The target was a bacterial riboflavin kinase, the enzyme that converts riboflavin into flavin mononucleotide.

Target sequence: MMAETLAEVEGVVCSGLGEGAQFTQLDWAVNEFRRKLGFAPHPGTFNLQMQGDSWAGLRERLMRDAGVGITPVDGFCAARCFRVTINESVEGAVVFPEVAGYPPDKFEVIAPIPVRQTLGVNDGDRVTVRVLIE

The site centred on a positively charged stretch of helix and took in nearby strands and loops, along with both ends of the target chain. The binder was an antibody Fv.

Starting sequences: VH: EVQLVESGGGLVQPGGSLRLSCAASGFNLRANMMSWVRQAPGKGLEWVSLIFADGLIYYADSVKGRFIISRDNSKNTLYLQMNSLRAEDTAVYYCARATQFLGMKVWGQGTTVTVSS VL: DIQLTQSPSFLSASVGDRVTITCRASQGIDDDLAWYQQKPGKAPKLLIYGISTLASGVPSRFSGSGSGTEFKLTISSLQPEDFATYYCQQGYDLSSITFGQGTRLEIK

Modelled complex:
Amino acid sequence: MMAETLAEVEGVVCSGLGEGAQFTQLDWAVNEFRRKLGFAPHPGTFNLQMQGDSWAGLRERLMRDAGVGITPVDGFCAARCFRVTINESVEGAVVFPEVAGYPPDKFEVIAPIPVRQTLGVNDGDRVTVRVLIE
Amino acid sequence: EVQLVESGGGLVQPGGSLRLSCAASGFNLRANMMSWVRQAPGKGLEWVSLIFADGLIYYADSVKGRFIISRDNSKNTLYLQMNSLRAEDTAVYYCARATQFLGMKVWGQGTTVTVSS
Amino acid sequence: DIQLTQSPSFLSASVGDRVTITCRASQGIDDDLAWYQQKPGKAPKLLIYGISTLASGVPSRFSGSGSGTEFKLTISSLQPEDFATYYCQQGYDLSSITFGQGTRLEIK
């Protein structure tokens, strides 16, 4: 099946202090990211607030897709990832922890470089996200 | 258009040195995982080296200590410095960009290295 | 090192046939399995990564399956342009990436 599809949405840069940041710094998770996504994340996550019908539709589609599965060790939840490009410039992945109550409008990005500094963006700025859907 | 072009192959004596280049266009080497893969005449594919976006490097045991992968981000070029060459290093050398699950999605055309007296 | 063994090493088939190539790993490799096609004198072309995900531009007659230590590449209806050598590759062990020995497919 020829499967590569790109979807494009906008998000608003926000600050976040979540389980995702801890997740991305653990040795087992970093090893999973290297094997499956090809990079070790720069510490922390680049966080976006999402909203609107375009995002809602994309999110429903992503939640039905297996994505790139992150296999946990004992005591941690699984996650699924999708490759993304931010502002047609920075490549990384969005991480969706498989945990009850994860906010539906939260969009946490990992990348091998510091996204905020690289793009020169701050809280409240809008960015374009292209998501690879398979 | 995404493209990789290798150069620098040639004939060299055992014990000699050679530097291969891989010029990238259509994407930035800095943000990507890059690999060298070789193929001896009539043989299968053999992985040589890998460099991650964050600079972590791995080598195949058969070349460790003799080969050095590097990149020059300002020239968007990947290199393979090959020292102490042996006859068994004779191969076509490919530069490749790896992606998810270490799938090597973009390949160059290859450059031929012949190590012979 | 993780050894990948392909079977068969050589296969002859007719246009329209269903062809299956098997790759067996010496240990479990999670989802870190890719398939490549290589035609004489050309660089390899990625067909499938993550066991079953088709790379962009690859015809839908190609599919991948498997788990654990046994994986398969299937061509559902063989075409003349599918004459090539096929390789599997594991990326589970980042310090020692390996390829299978190859399967040469000839069209009758």

Each chain is numbered sequentially, with antibody residues marked heavy or light and the target's left unmarked. At the start, the target's helical R34, R35 and K36 faced heavy CDR-H2 and CDR-H3 and light CDR-L1 and CDR-L3, while E4 and E134 made polar contacts further out. All structures and binding effects here are model predictions, and experiments might show something different. Each mutant was made from, and compared with, the best design so far, called the working design.

The first mutant combined heavy F101Y and heavy L102G in CDR-H3. Heavy F101 had rested against K36 and V68, with a backbone hydrogen bond to K36, and heavy L102 had leaned on R35. The predicted effect was negative, and the starting design stayed. The mutant could not be placed reliably on the target. A hydroxyl may have fitted poorly beside V68, or glycine may have altered the loop, but this pair alone could not separate the two.

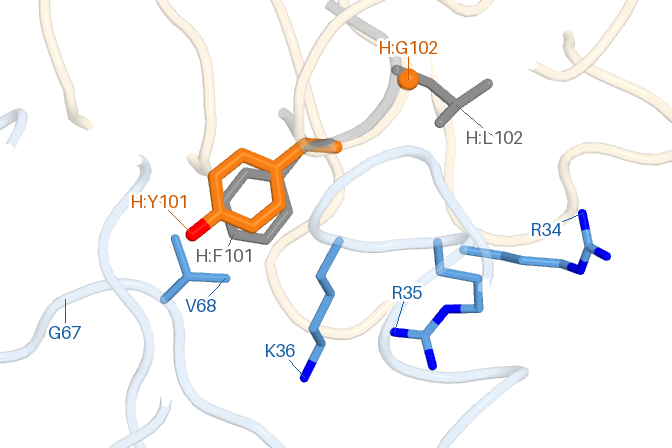
Heavy F101Y and L102G overlaid on the earlier pose near R35, K36 and V68, with old side chains gray, new ones orange and target residues blue. The close-ups each come from a single predicted structure, whose polar contacts are dashed; the text goes by what most predictions agree on, which may be fewer bonds.

Heavy M33Y in CDR-H1 was paired with light D30W in CDR-L1. The methionine had touched G38, and the aspartate had formed salt bridges with R35 and K36 while lying near the like-charged E32. Together they had a negative predicted effect, and no dependable pose emerged. Crowding against the backbone at G38 and the loss of a charge partner for the helix were both plausible causes.

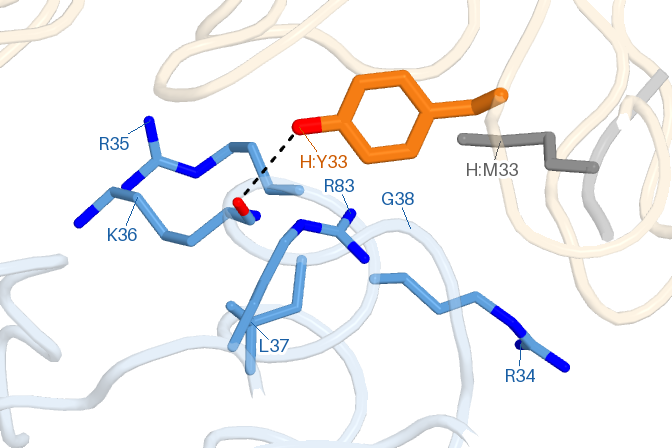
Heavy M33Y beside target residues R34 to G38 and R83.

Heavy Q100N shortened a CDR-H3 side chain that had lain against R83, while keeping its amide. The prediction came out negative, with the position of the antibody left uncertain. There were therefore no new contacts to explain the result, which applied only to this background.

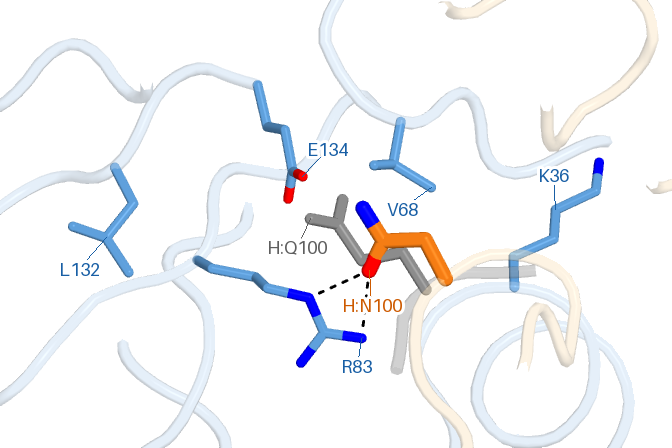
Heavy Q100N among target residues K36, V68, R83 and E134.

Next came heavy A31Q in CDR-H1 with light T53R in CDR-L2. The alanine had made no lasting contact, and the threonine had only grazed E134. The predicted effect was positive, and this mutant became the working design. Heavy Q31 hydrogen-bonded to the backbone of S89 and E91 and lay against I113, while light R53 reached the backbone of G67. Light D31 and D32 also gained salt bridges with K36. Longer polar side chains apparently reached backbone groups that short ones could not, although neither mutation could be credited alone.

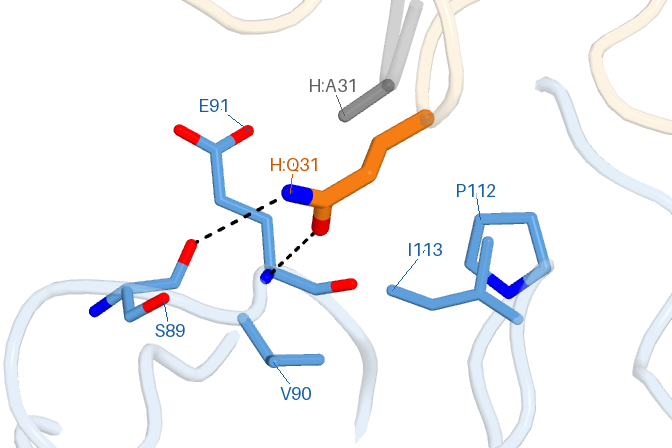
Heavy A31Q near target residues S89, E91 and I113.

Heavy D54Q put a neutral amide in place of the CDR-H2 carboxylate that had formed a salt bridge with R34. Here the predicted effect was strongly negative, and the mutation was dropped. The model found no trustworthy pose. Glutamine can hydrogen-bond to arginine but cannot balance its charge, so this ion pair probably helped to anchor the antibody.

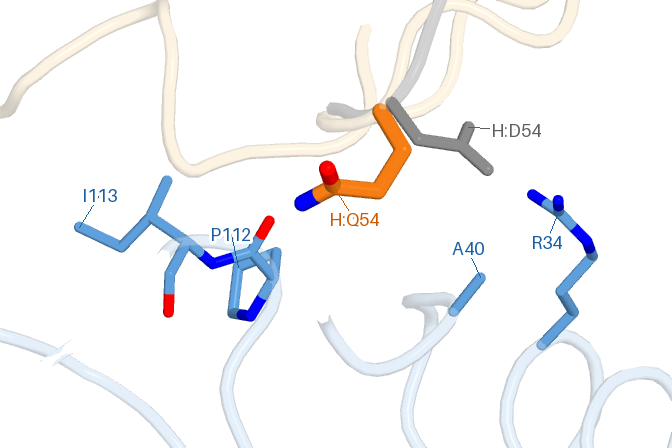
Heavy D54Q overlaid on the earlier pose near R34, A40 and P112.

Light D32F and light Y49F were tried together. Light D32 had paired with the charges of R35 and K36, and the framework residue light Y49 had hydrogen-bonded to E134. The result was a negative predicted effect. Light F32 still lay against R35 and K36, but light F49 only brushed E134. Light D30 and D31 lost their salt bridges to K36 as well, and light L94 left R34. Nonpolar contact seemed a poor substitute for these polar bonds, whichever mutation mattered more.

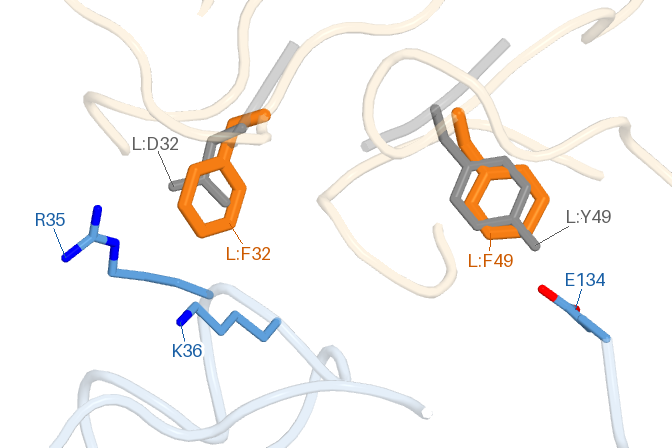
Light D32F and Y49F with target residues R35, K36 and E134.

Heavy T99I altered a CDR-H3 threonine that, in the working design, hydrogen-bonded to R83. Its predicted effect was negative. The isoleucine kept no stable contact with the target, heavy Q31 lost its bonds to the backbone of S89 and E91, and heavy R30 left I113. The small hydroxyl probably suited R83 and helped to keep neighbouring CDR-H1 in position.

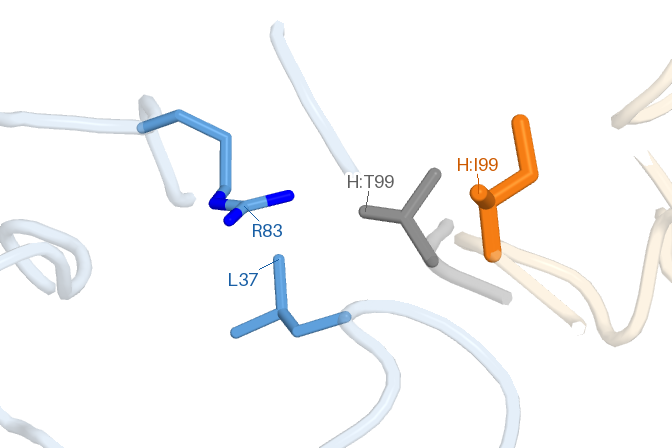
Heavy T99I near target residues L37 and R83.

Heavy L102W enlarged the CDR-H3 residue that had leaned on R35. The model predicted a negative effect. Tryptophan kept that contact and added a hydrogen bond to the backbone of R34, and heavy D54 gained one to the backbone of A40. However, heavy R30 and Q31 both came away from I113, and heavy Q100 moved from R83 to V68. The large ring may have shifted the antibody, so that a local gain cost it a better fit elsewhere.

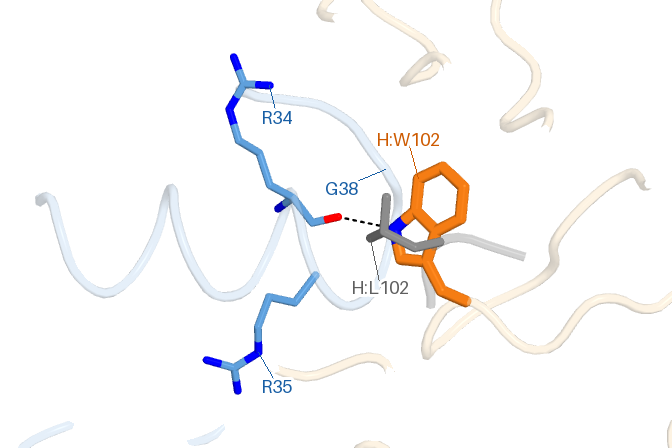
Heavy L102W beside target residues R34, R35 and G38.

Another mutant carried heavy D54S and heavy F101L. The aspartate had been the salt-bridge partner of R34. The phenylalanine had sat against K36 and V68, its backbone bonded to those of R35 and K36. The predicted effect was large and negative, and no reliable complex was obtained. Losing the charge could have been enough, as heavy D54Q suggested, so the cost of removing the ring remained unknown.

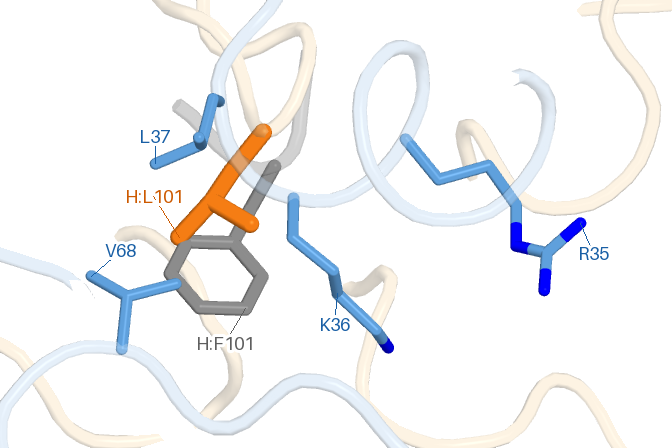
Heavy F101L overlaid on the earlier pose near R35, K36, L37 and V68.

Heavy F52I exchanged the CDR-H2 ring that had covered R34 and G38 for a branched aliphatic side chain. This had a strongly negative predicted effect and left the pose unresolved. Hydrophobicity alone seemed insufficient here, perhaps because a flat aromatic face lies well against arginine and can attract its positive charge.

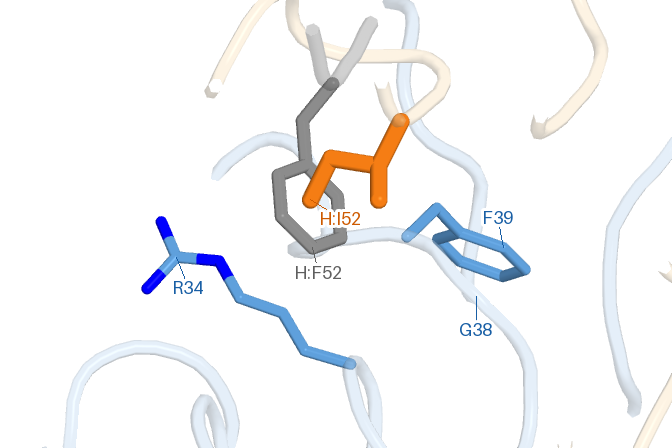
Heavy F52I near target residues R34, G38 and F39.

Heavy L102G was then tested alone, removing the side chain that had rested on R35. The predicted effect was strongly positive, and the mutant took over as the working design. Glycine hardly touched R35, but in CDR-H1, heavy N28 gained a hydrogen bond to the backbone of S89, and heavy N32 gained one to E91. Light D30 was no longer close to E32, while contacts from heavy F52 to G38 and heavy R30 to I113 were lost. Less bulk, or a more flexible loop, probably let the antibody settle better, consistent with the tryptophan result. This also cast suspicion on heavy F101Y in the first mutant, although the background had since changed.

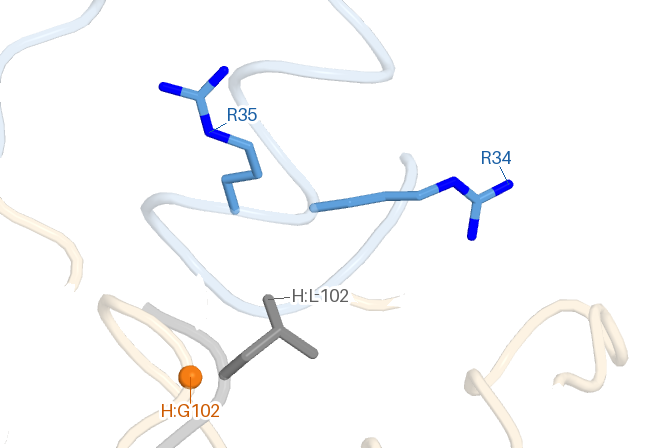
Heavy L102G beside target residues R34 and R35.

Heavy F52Y and heavy A53P changed adjacent CDR-H2 residues that had touched R34 and P112, respectively. For this pair the prediction was negative, and the working design was kept. Both contacts survived, the proline also reached F39, light D32 settled against R35, and light Y92 gained a backbone hydrogen bond with R35. The contacts did not explain the decline, though a buried hydroxyl or a stiffened loop might have contributed.

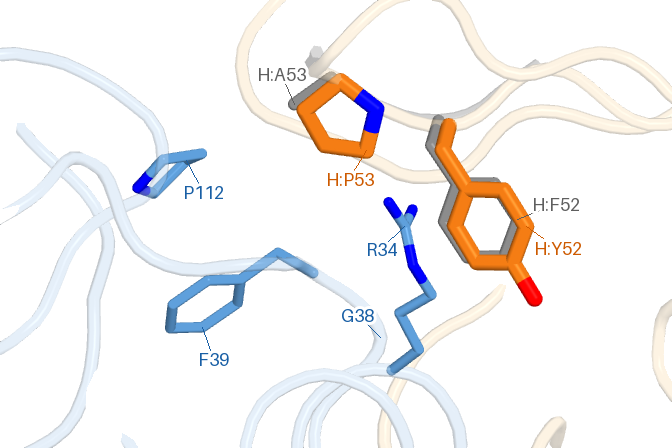
Heavy F52Y and A53P with target residues R34, F39 and P112.

Heavy Q100N was tried again in the new background, where the glutamine lay against R83 and E134 and hydrogen-bonded to the latter. This time the predicted effect was neutral, so glutamine stayed. Asparagine touched L37 and R83 and hydrogen-bonded to both R83 and E134, with small gains and a loss elsewhere. The shorter amide evidently could serve in this setting, which showed how a mutation's predicted effect could depend on the rest of the design.

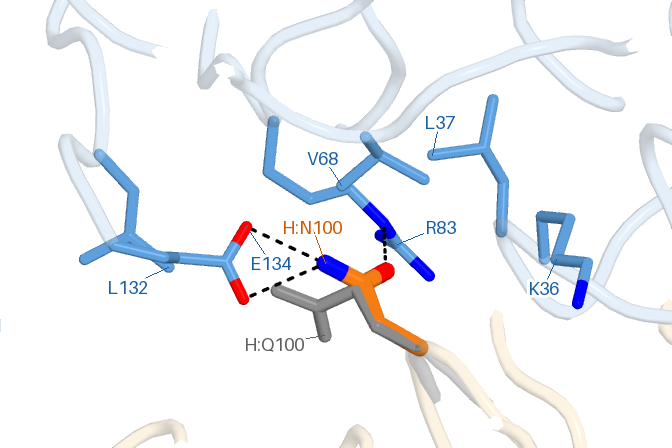
Heavy Q100N among target residues L37, R83 and E134.

Heavy R30E in CDR-H1 came with light L54K in CDR-L2. The arginine had only skimmed I113, and the leucine had made glancing contact with M1 through E4. The predicted effect was negligible, and neither was carried forward. Heavy E30 had no persistent partner, and light K54 rested on M1. Both positions seemed peripheral enough to tolerate a change of charge, unless opposing effects had cancelled.

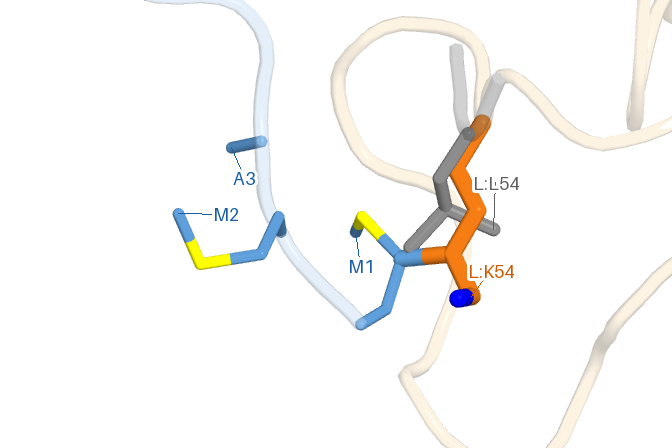
Light L54K near target residues M1, M2 and A3.

Heavy R30K was combined with light D32M. Heavy R30 had again been just in reach of I113, whereas light D32 had held salt bridges with R35 and K36. A strongly negative effect was predicted. The lysine made no lasting contact, and the methionine lay against R35 and K36 without balancing their charge. Light D31 lost K36, light Y49 lost its hydrogen bond to E4, heavy F101 lost its backbone bond to R35, and light D30 again approached E32. Since heavy position 30 had appeared tolerant, light D32M was the likelier cause, in line with the mutant carrying light D32F.

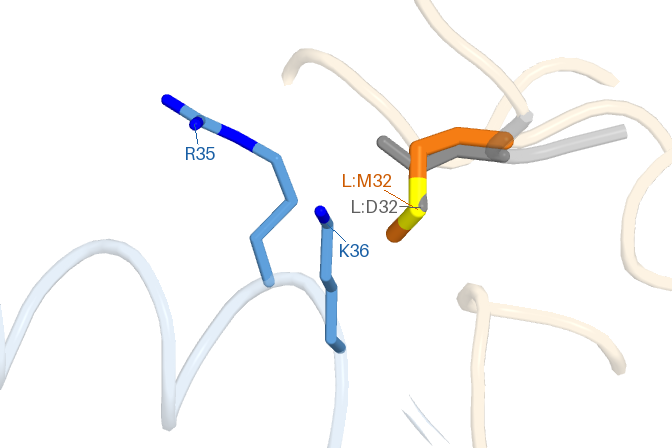
Light D32M beside target residues R35 and K36.

Heavy N32R placed a long, positive side chain where asparagine had hydrogen-bonded to E91. The predicted effect was negative by a wide margin. Arginine did form a salt bridge with E91, but it also came close to the positive R83. Hydrogen bonds from heavy N28 to S89, heavy Q100 to E134 and heavy F101 to K36 disappeared. Repulsion and extra bulk probably outweighed the new ion pair.

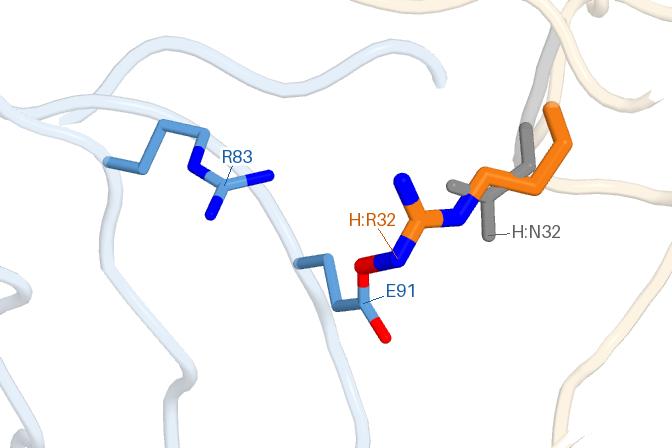
Heavy N32R with target residues R83 and E91.

The best design overall carried heavy A31Q, heavy L102G and light T53R. Its predicted binding was far better than that of the start, and its interface was modelled with confidence.

Final sequences: VH: EVQLVESGGGLVQPGGSLRLSCAASGFNLRQNMMSWVRQAPGKGLEWVSLIFADGLIYYADSVKGRFIISRDNSKNTLYLQMNSLRAEDTAVYYCARATQFGGMKVWGQGTTVTVSS VL: DIQLTQSPSFLSASVGDRVTITCRASQGIDDDLAWYQQKPGKAPKLLIYGISRLASGVPSRFSGSGSGTEFKLTISSLQPEDFATYYCQQGYDLSSITFGQGTRLEIK

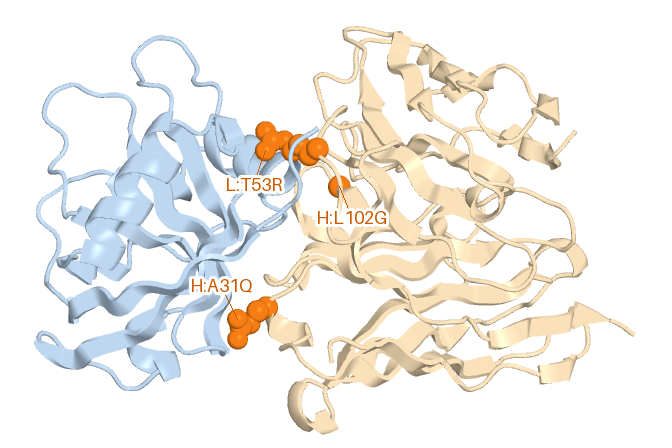
The final complex, with the target pale blue, the antibody pale orange and the side chains that differ from the start as orange spheres.

Above all, the predictions favored acidic and aromatic partners for the target's basic helix. R34 was best served by aspartate at heavy 54 and phenylalanine at heavy 52. R35 and K36 were met by the aspartates at light 30 to 32 and by the backbone of heavy F101, whose ring lay against K36 and V68. Next to it, glycine was preferred at heavy 102.

Around that core, the predictions favored polar side chains of suitable reach: threonine at heavy 99 for R83, amides at heavy 28, 31 and 32 for S89 and E91, and an amide at heavy 100 with tyrosine at light 49 for E134. Arginine at light 53 reached the backbone of G67, though its benefit was seen only together with heavy Q31. The changes to avoid were neutralizing the acids facing the helix, removing the ring at heavy 52 or the hydroxyl at heavy 99, adding bulk at heavy 102, and bringing a positive charge close to R83.